# A helical minibinder against a VOC family protein

An isoleucine on a target loop lay between two binder helices, within reach of both. The target was a VOC family protein from Alphaproteobacteria, possibly a single domain, and the binder had 74 residues in three helices and a short tail.

Target sequence: MSKIYHIAVKVPDVDKAKVFYKNLFGFEELKQSKVRDHTSCHLTDGVIDLAIIQYDSEDSPEAGLSGAGPCIHHFGVEVTDLESSHKQLKEMGCEILSKPGILPIKFRSPFGVVAEISPTGYFDTKHKNG

Starting binder: GLEAQVETIQSFFEQALEELEEDEELDEEQRRRFRRIRRRYRRAKRRFGSISDEEVLEILLSLNVQLDEIVGWD

Here is the predicted structure of the unmutated complex.
């Protein structure tokens, strides 16, 4: 059974938003980094990776994928068979949004919701190397 | 199994390298980082036959994370 382990929320100010969630819910901060056109802070409740993302502008290529303004931007699923899952995304009519070979594989469902799939262990590796 | 997972992830990574080799949208900093990641992969690949599949998987995941940091969405 695949597992949801990642939720990304888009916010106007990552530094304010992370303080809000840490104070309100006691989430642990894993890391914060600037990558290309966005700053992200990863928080955790011990089970789920909650990424808080501030894009440099609304014109960033990925910023508007789930609409304008603050939102739940996407969620991530670790899959046990990446090749099979990737094939099923295409067969089920999903739009692949990421470039060929790039992980995680980001897609839009036929109903318009953005999500991503990655191999088991990918997010643990991301936090360890970050 | 683990061997099949390694083969799949390695195939994805090599496809990503091919895709980005000709990507004209990368700026100079992204191109420099891409070349460094590609060099690290080539060096590590020489050892894949002499280390465990679990260790190979860790290396491949790490390289994929590094690549995602220059072209991915988080």

All structures and changes in binding were computed, with nothing measured. Each candidate was made from the current lead, the best design up to that point.

## Helix 1, helix 3 and the tail

The first candidate was p.Phe12Tyr/p.Asn64Ser. Binder Phe12 had rested against target Leu82, His86, Gly101, Leu103 and Ile105, and binder Asn64 against target Leu103. It was flagged as probably tighter in the prediction and became the current lead. Tyr12 kept those neighbours and added a hydrogen bond to target His86, while Ser64 only grazed the target. Either the added hydroxyl or the smaller residue at 64 may have helped.

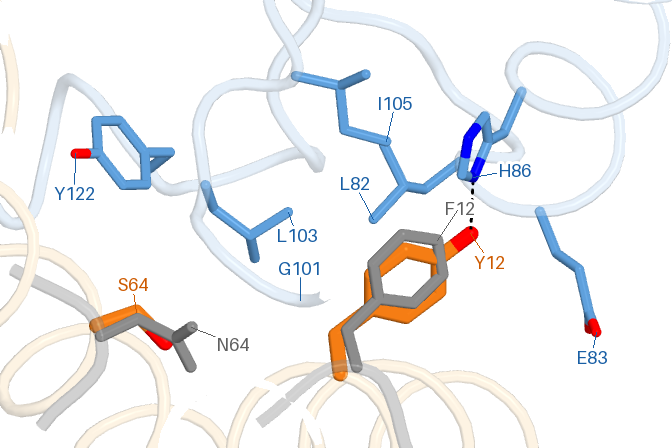
p.Phe12Tyr/p.Asn64Ser near target His86 and Leu103, with old side chains gray, new ones orange and target residues blue. Dashes in these pictures mark polar contacts in a single prediction; the discussion ignores those that don't recur across predictions.

Next, p.Ala16Tyr/p.Asp74Leu replaced an alanine lying on target Gly101 and Ile102, and an aspartate bonded to target His6, Ser40, His42, His74 and Lys126. In this variant, the binder's predicted hold was much weaker. Tyr16 kept the alanine's partners, but Leu74 moved to target Glu62, Ser98 and Lys106. Leucine probably could not satisfy the polar pocket, and tyrosine may have crowded the loop.

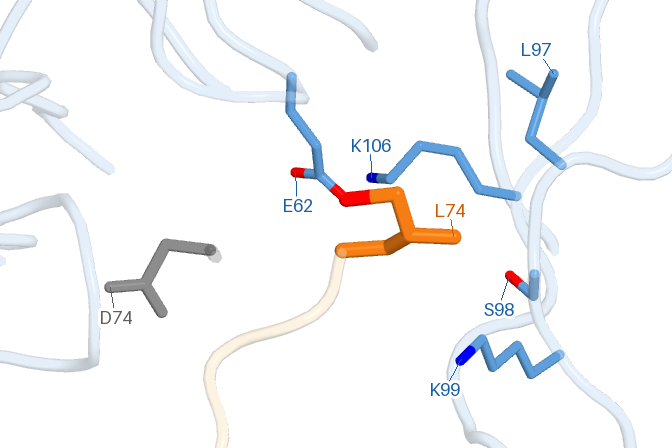
p.Asp74Leu near target Glu62, Ser98 and Lys106, with the old binder laid onto the new pose.

The edits p.Ile9Gln/p.Glu58Thr/p.Leu61Phe altered residues touching, respectively, target Pro119, Lys128, and Gly121 with Thr125. As a result, computed affinity decreased. Gln9 stayed on target Pro119 and Phe61 added target Pro119 and Tyr122, but Thr58 lost the glutamate's salt bridge. That loss, or a polar amide against proline, may have been responsible.

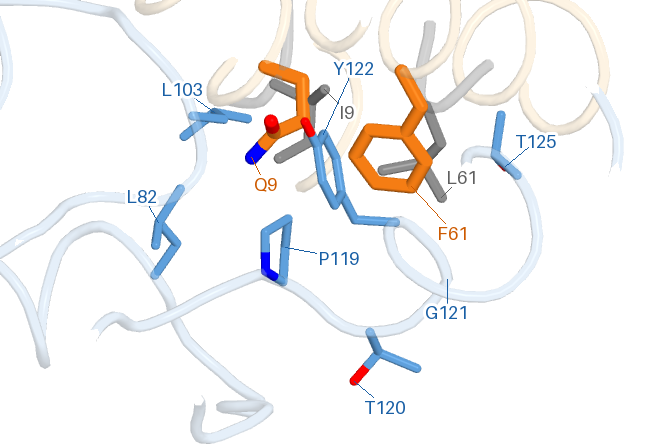
p.Ile9Gln/p.Leu61Phe beside target Pro119, Tyr122 and Thr125.

Candidate p.Ala16Val/p.Glu19Val changed the alanine on target Gly101 and Ile102 and the glutamate on target Lys99 and Pro100. The predicted outcome was a large loss of affinity. Val16 kept both partners, Val19 kept only the proline, and the tail shed contacts. Branched valines suit helices poorly and may have fitted awkwardly against this loop.

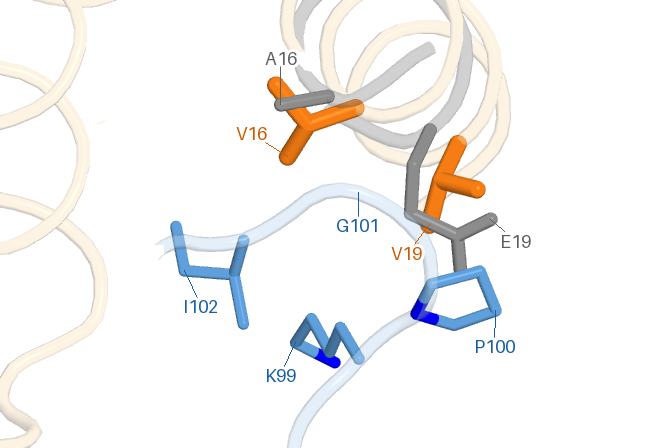
p.Ala16Val/p.Glu19Val along target Lys99 to Ile102.

Before p.Leu61Lys/p.Leu67Ile/p.Glu69Ser, the first leucine touched target Gly121 and Thr125, the second touched target Ile102, and the glutamate paired with target Lys31. Modelling flagged the candidate as probably far looser. Lys61 traded its packing for a hydrogen bond to the backbone of target Thr120, Ile67 had no lasting contact, and Ser69 brushed target Val35. Lost hydrophobic packing was a plausible cause.

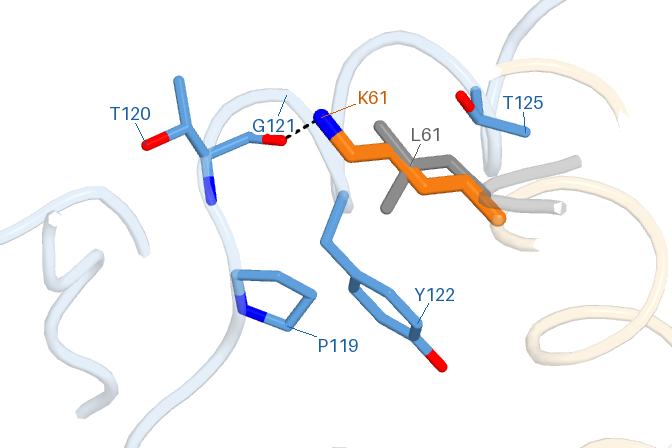
p.Leu61Lys near target Thr120, Gly121 and Thr125.

With p.Glu19Tyr/p.Glu69Ile, two glutamates were replaced, one on target Lys99 and Pro100, the other paired with target Lys31. The binder's modelled hold was about unchanged. Tyr19 covered the same residues, while Ile69 skimmed target Val35 and Gly130, suggesting that the salt bridge was dispensable.

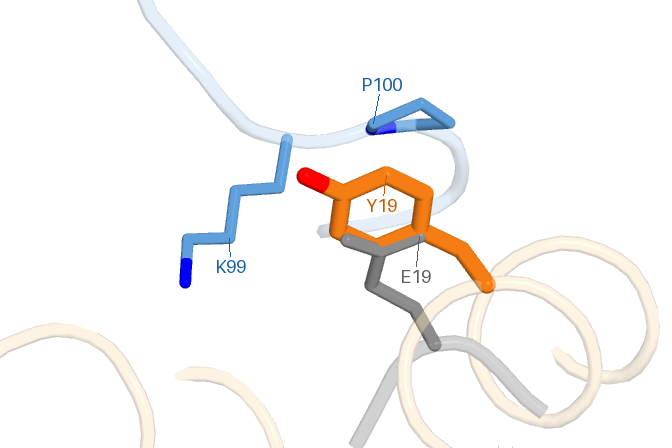
p.Glu19Tyr beside target Lys99 and Pro100.

The edits p.Ile9Val/p.Leu67Lys/p.Glu69Leu affected contacts with target Pro119, Ile102 and Lys31, respectively. Expected affinity fell sharply. The binder could not be placed reliably, so no contacts explained this, though a charge beside target Ile102 may have been unfavorable.

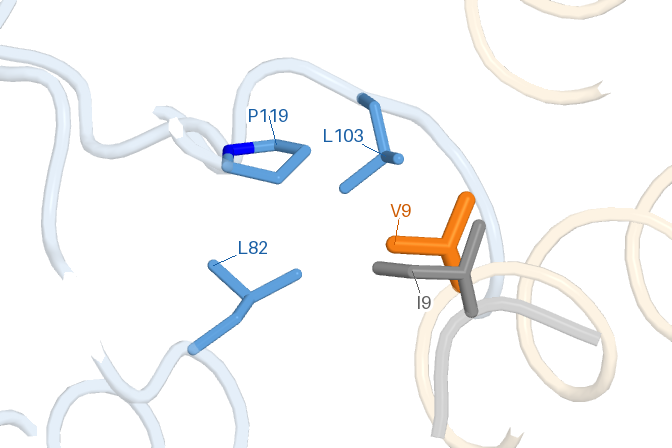
p.Ile9Val with target Leu82, Leu103 and Pro119.

In p.Ser11Arg/p.Phe13Val/p.Glu69Asp, the serine had lacked a stable partner, the phenylalanine had grazed target Gly101, and the glutamate had paired with target Lys31. The predicted outcome was a gain of affinity, and all three edits passed into the current lead. Arg11 formed a salt bridge with target Glu83, while Val13 and Asp69 made only glancing contacts. Binder Asp68 also reached target Ile102, and binder Val71 target Lys99. Better seating on that loop may have contributed, but no edit could be credited alone.

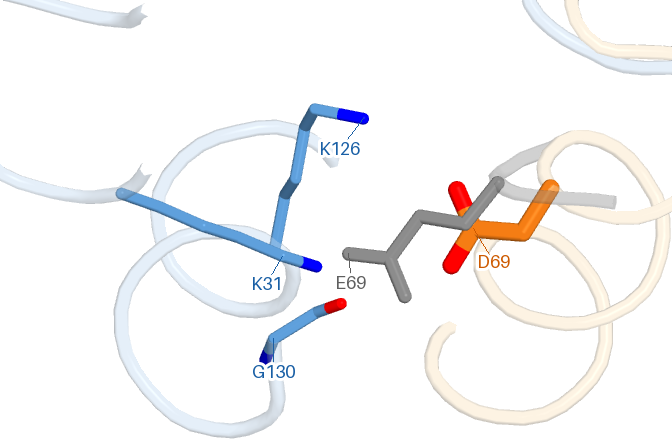
p.Glu69Asp near target Lys31, Lys126 and Gly130.

## The central patch and the binder's outer face

Candidate p.Tyr12Thr/p.Leu61Tyr/p.Ser64Met replaced the ring bonded to target His86, the leucine on target Gly121 and Thr125, and the serine now on target Leu103. It was flagged as probably much looser in the prediction. No dependable pose emerged, although threonine was plausibly too small to cover the ring's patch.

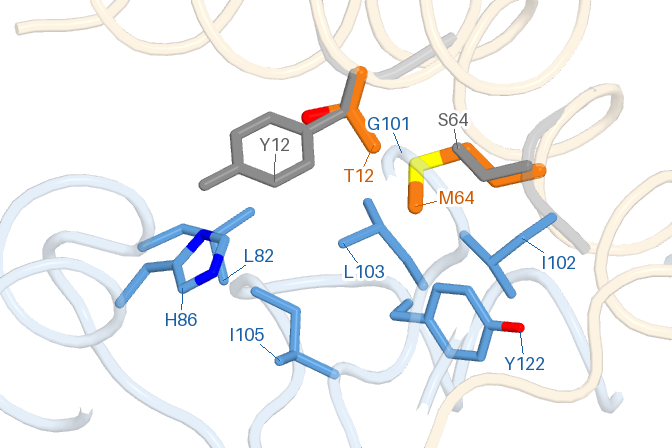
p.Tyr12Thr/p.Ser64Met laid onto the earlier design's pose, near target His86 and Leu103.

The edits p.Arg33Asp/p.Ser50Gly lay in binder helix 2, where neither residue had a regular target partner. In this variant, the computed hold was essentially unchanged. The new residues found no partners either, which probably explained why even a charge reversal was tolerated.

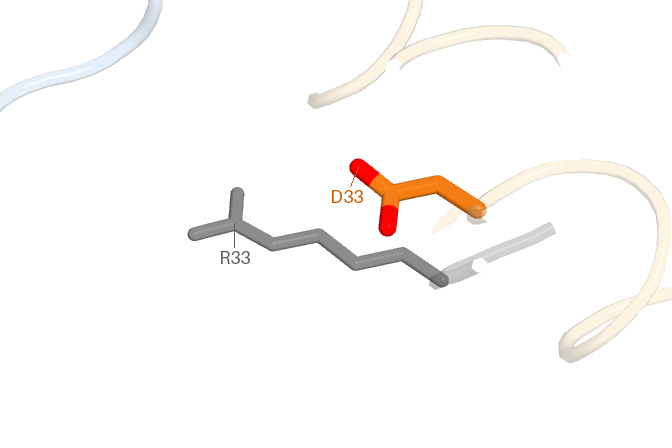
p.Arg33Asp, with no target residue near enough to draw.

Along helix 3, p.Leu61Met/p.Val65Ala/p.Asp68Glu changed the leucine on target Gly121 and Thr125, the valine on target Tyr122 and Lys126, and the aspartate on target Ile102 and Leu103. As a result, predicted affinity decreased. Met61 shifted toward target Pro119 and Tyr122, and Ala65 hardly reached the surface. Target Lys126 paired with binder Glu68 instead of Asp74, an exchange that may not have repaid the valine's lost packing.

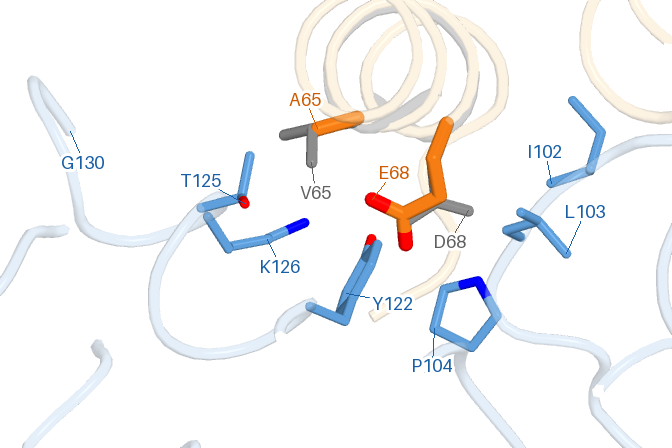
p.Val65Ala/p.Asp68Glu near target Ile102, Tyr122 and Lys126.

Candidate p.Arg11Ser/p.Tyr12Phe/p.Leu61Phe altered the residues bonded to target Glu83 and His86, plus the leucine on target Gly121 and Thr125. The predicted outcome was no appreciable change in affinity. Both bonds disappeared, but Phe12 kept the ring's packing and Phe61 spread across target Pro119 to Tyr122. Either those bonds mattered little or the new packing compensated.

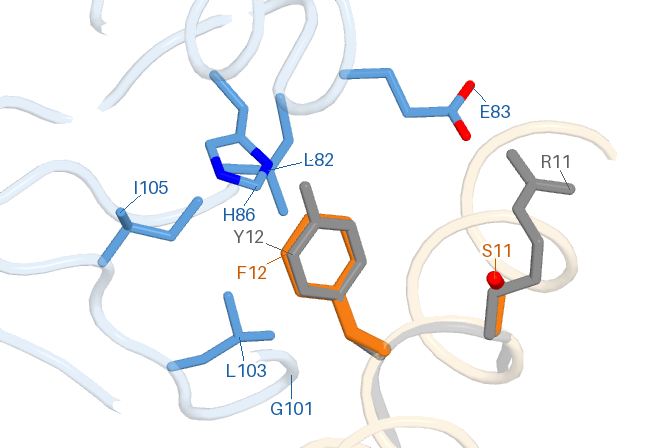
p.Arg11Ser/p.Tyr12Phe beside target Glu83 and His86.

Before p.Arg11Ser/p.Glu19Ala/p.Phe34Tyr, the arginine paired with target Glu83, the glutamate touched target Pro100, and the phenylalanine had no partner. Modelling flagged the candidate as probably indistinguishable from the current lead. Ala19 still met the proline, while Ser11 and Tyr34 stayed clear of the target. Neither the salt bridge nor the charge at 19 appeared essential.

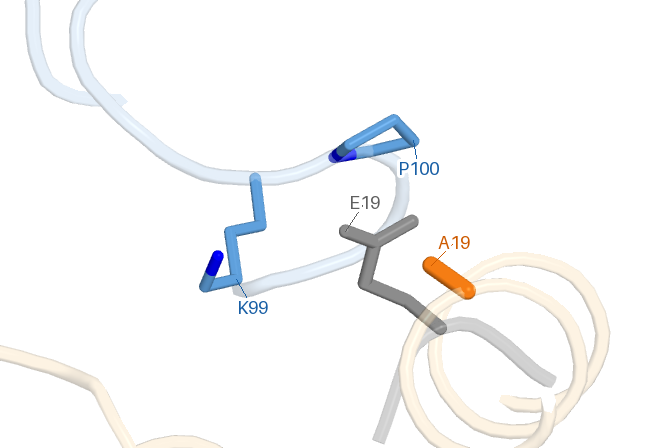
p.Glu19Ala beside target Lys99 and Pro100.

The edits p.Ile9Met/p.Tyr12His/p.Val65Gln replaced the isoleucine on target Pro119, the ring beside target His86, and the valine on target Tyr122 and Lys126. The binder's expected hold was much weaker. Met9 added target Leu103 and Gln65 hydrogen-bonded to the target backbone, but His12 retained only target Leu82 and Leu103. The smaller, more polar ring probably covered this largely hydrophobic patch poorly.

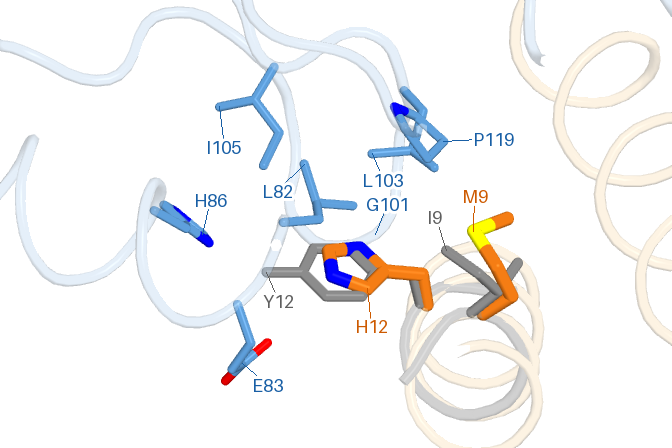
p.Ile9Met/p.Tyr12His near target Leu82, Leu103 and Pro119.

## The target's Ile102 loop and histidine pocket

Candidate p.Glu19Asp/p.Leu20Ala/p.Leu67Ile changed the glutamate on target Pro100 and two leucines that lightly touched target Ile102. As a result, computed affinity dropped steeply. Asp19 and Ile67 made only faint contact, Ala20 made none, and binder Ala16 and Asp68 came off target Ile102. The leucines may have shaped the groove around that residue more than their light contacts implied.

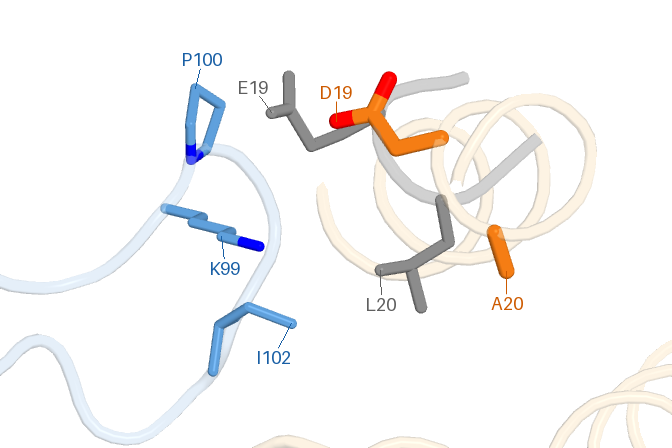
p.Glu19Asp/p.Leu20Ala near target Lys99, Pro100 and Ile102.

In p.Tyr12Phe/p.Asp68Val/p.Trp73Gly, the tyrosine had bonded to target His86, the aspartate had touched target Ile102 and Leu103, and the tryptophan had lain among target Glu62, Leu65, His73, Leu97 and Lys106. The predicted outcome was a loss of affinity. Phe12 left target His86, Val68 kept its partners, and Gly73 merely brushed target His38. Losing the broad indole surface was the likeliest cost.

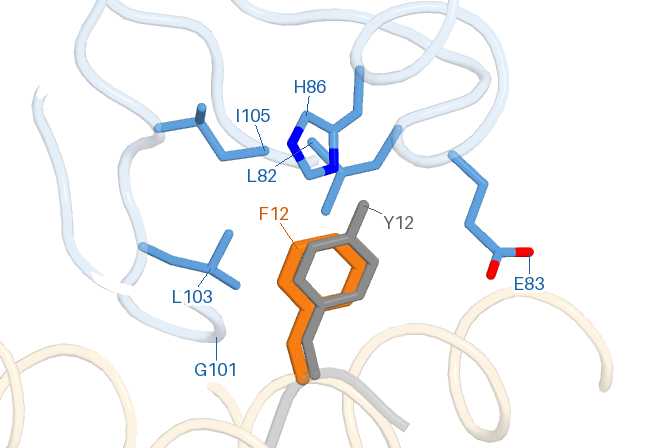
p.Tyr12Phe among target Leu82, His86 and Ile105.

Next, p.Gln15Met/p.Leu67His replaced the glutamine on target Pro100 and Gly101 and the leucine bordering target Ile102. The prediction flagged it as probably far looser. Met15 kept only the glycine, His67 still grazed the isoleucine, and binder Ala16 and Asp68 each lost a loop contact. Histidine may have disturbed the groove between the helices.

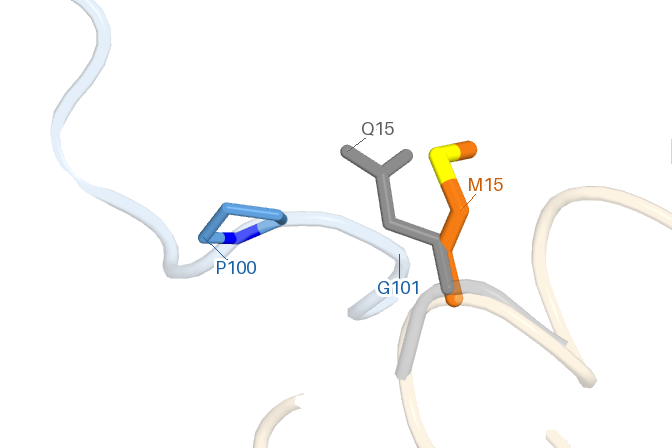
p.Gln15Met beside target Pro100 and Gly101.

Candidate p.Arg33Asp/p.Asp74Glu changed a partnerless arginine and the terminal aspartate bonded to target His6, Ser40, His42, His74 and Lys126. In this variant, the modelled hold was about the same. Glu74 kept bonds to target His42 and His74 and reached target His38, Ile53, Glu62 and Lys106. The polar pocket apparently accommodated either acid.

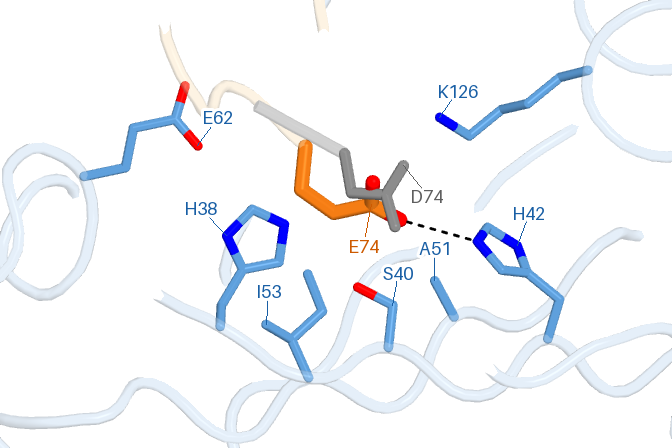
p.Asp74Glu among target His38, Ser40, His42 and Ile53.

The edits p.Tyr12Trp/p.Glu19Asp/p.Leu67Tyr changed residues beside target His86, Pro100 and Ile102, respectively. Predicted affinity decreased greatly. Trp12 kept the packing without the hydrogen bond, Asp19 scarcely reached the proline, and Tyr67 lay on target Ile102 while bonding to the backbone of target Gly101. Binder Ala16 and Asp68 lost that isoleucine, suggesting that the larger rings had displaced them.

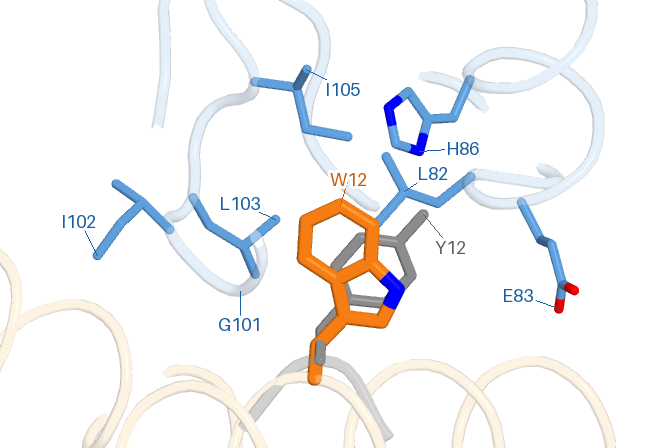
p.Tyr12Trp among target Leu82, His86, Leu103 and Ile105.

## The whole interface

The best design carried p.Ser11Arg/p.Phe12Tyr/p.Phe13Val/p.Asn64Ser/p.Glu69Asp and was predicted to bind far more tightly than the start.

Final binder: GLEAQVETIQRYVEQALEELEEDEELDEEQRRRFRRIRRRYRRAKRRFGSISDEEVLEILLSLSVQLDDIVGWD

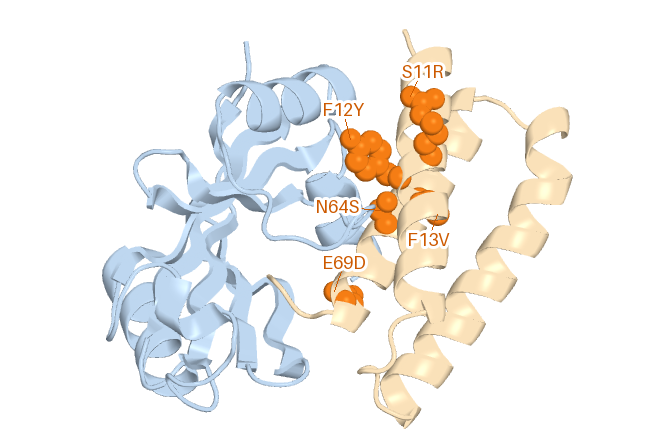
The final complex, with the target pale blue, the binder pale orange and side chains that differ from the start as orange spheres.

Because edits always came in groups, preferences at single positions remained inferences. The predictions favored tyrosine or phenylalanine at binder position 12, over target Leu82, His86, Leu103 and Ile105. Around target Ile102, they favored a small binder Ala16 with Leu67 and perhaps Leu20. Nonpolar side chains at binder positions 9, 61 and 65 suited the stretch from target Pro119 to Lys126, and the tail did best with tryptophan at 73 and an acid at 74.

Binder positions 11, 19 and 69 and the tested sites in helix 2 tolerated some change. The predictions argued against enlarging Ala16, shrinking the ring at 12, putting lysine at 61 or making position 74 hydrophobic. Most consistently, they argued against replacing Leu67, since every candidate that did so was expected to bind far more weakly.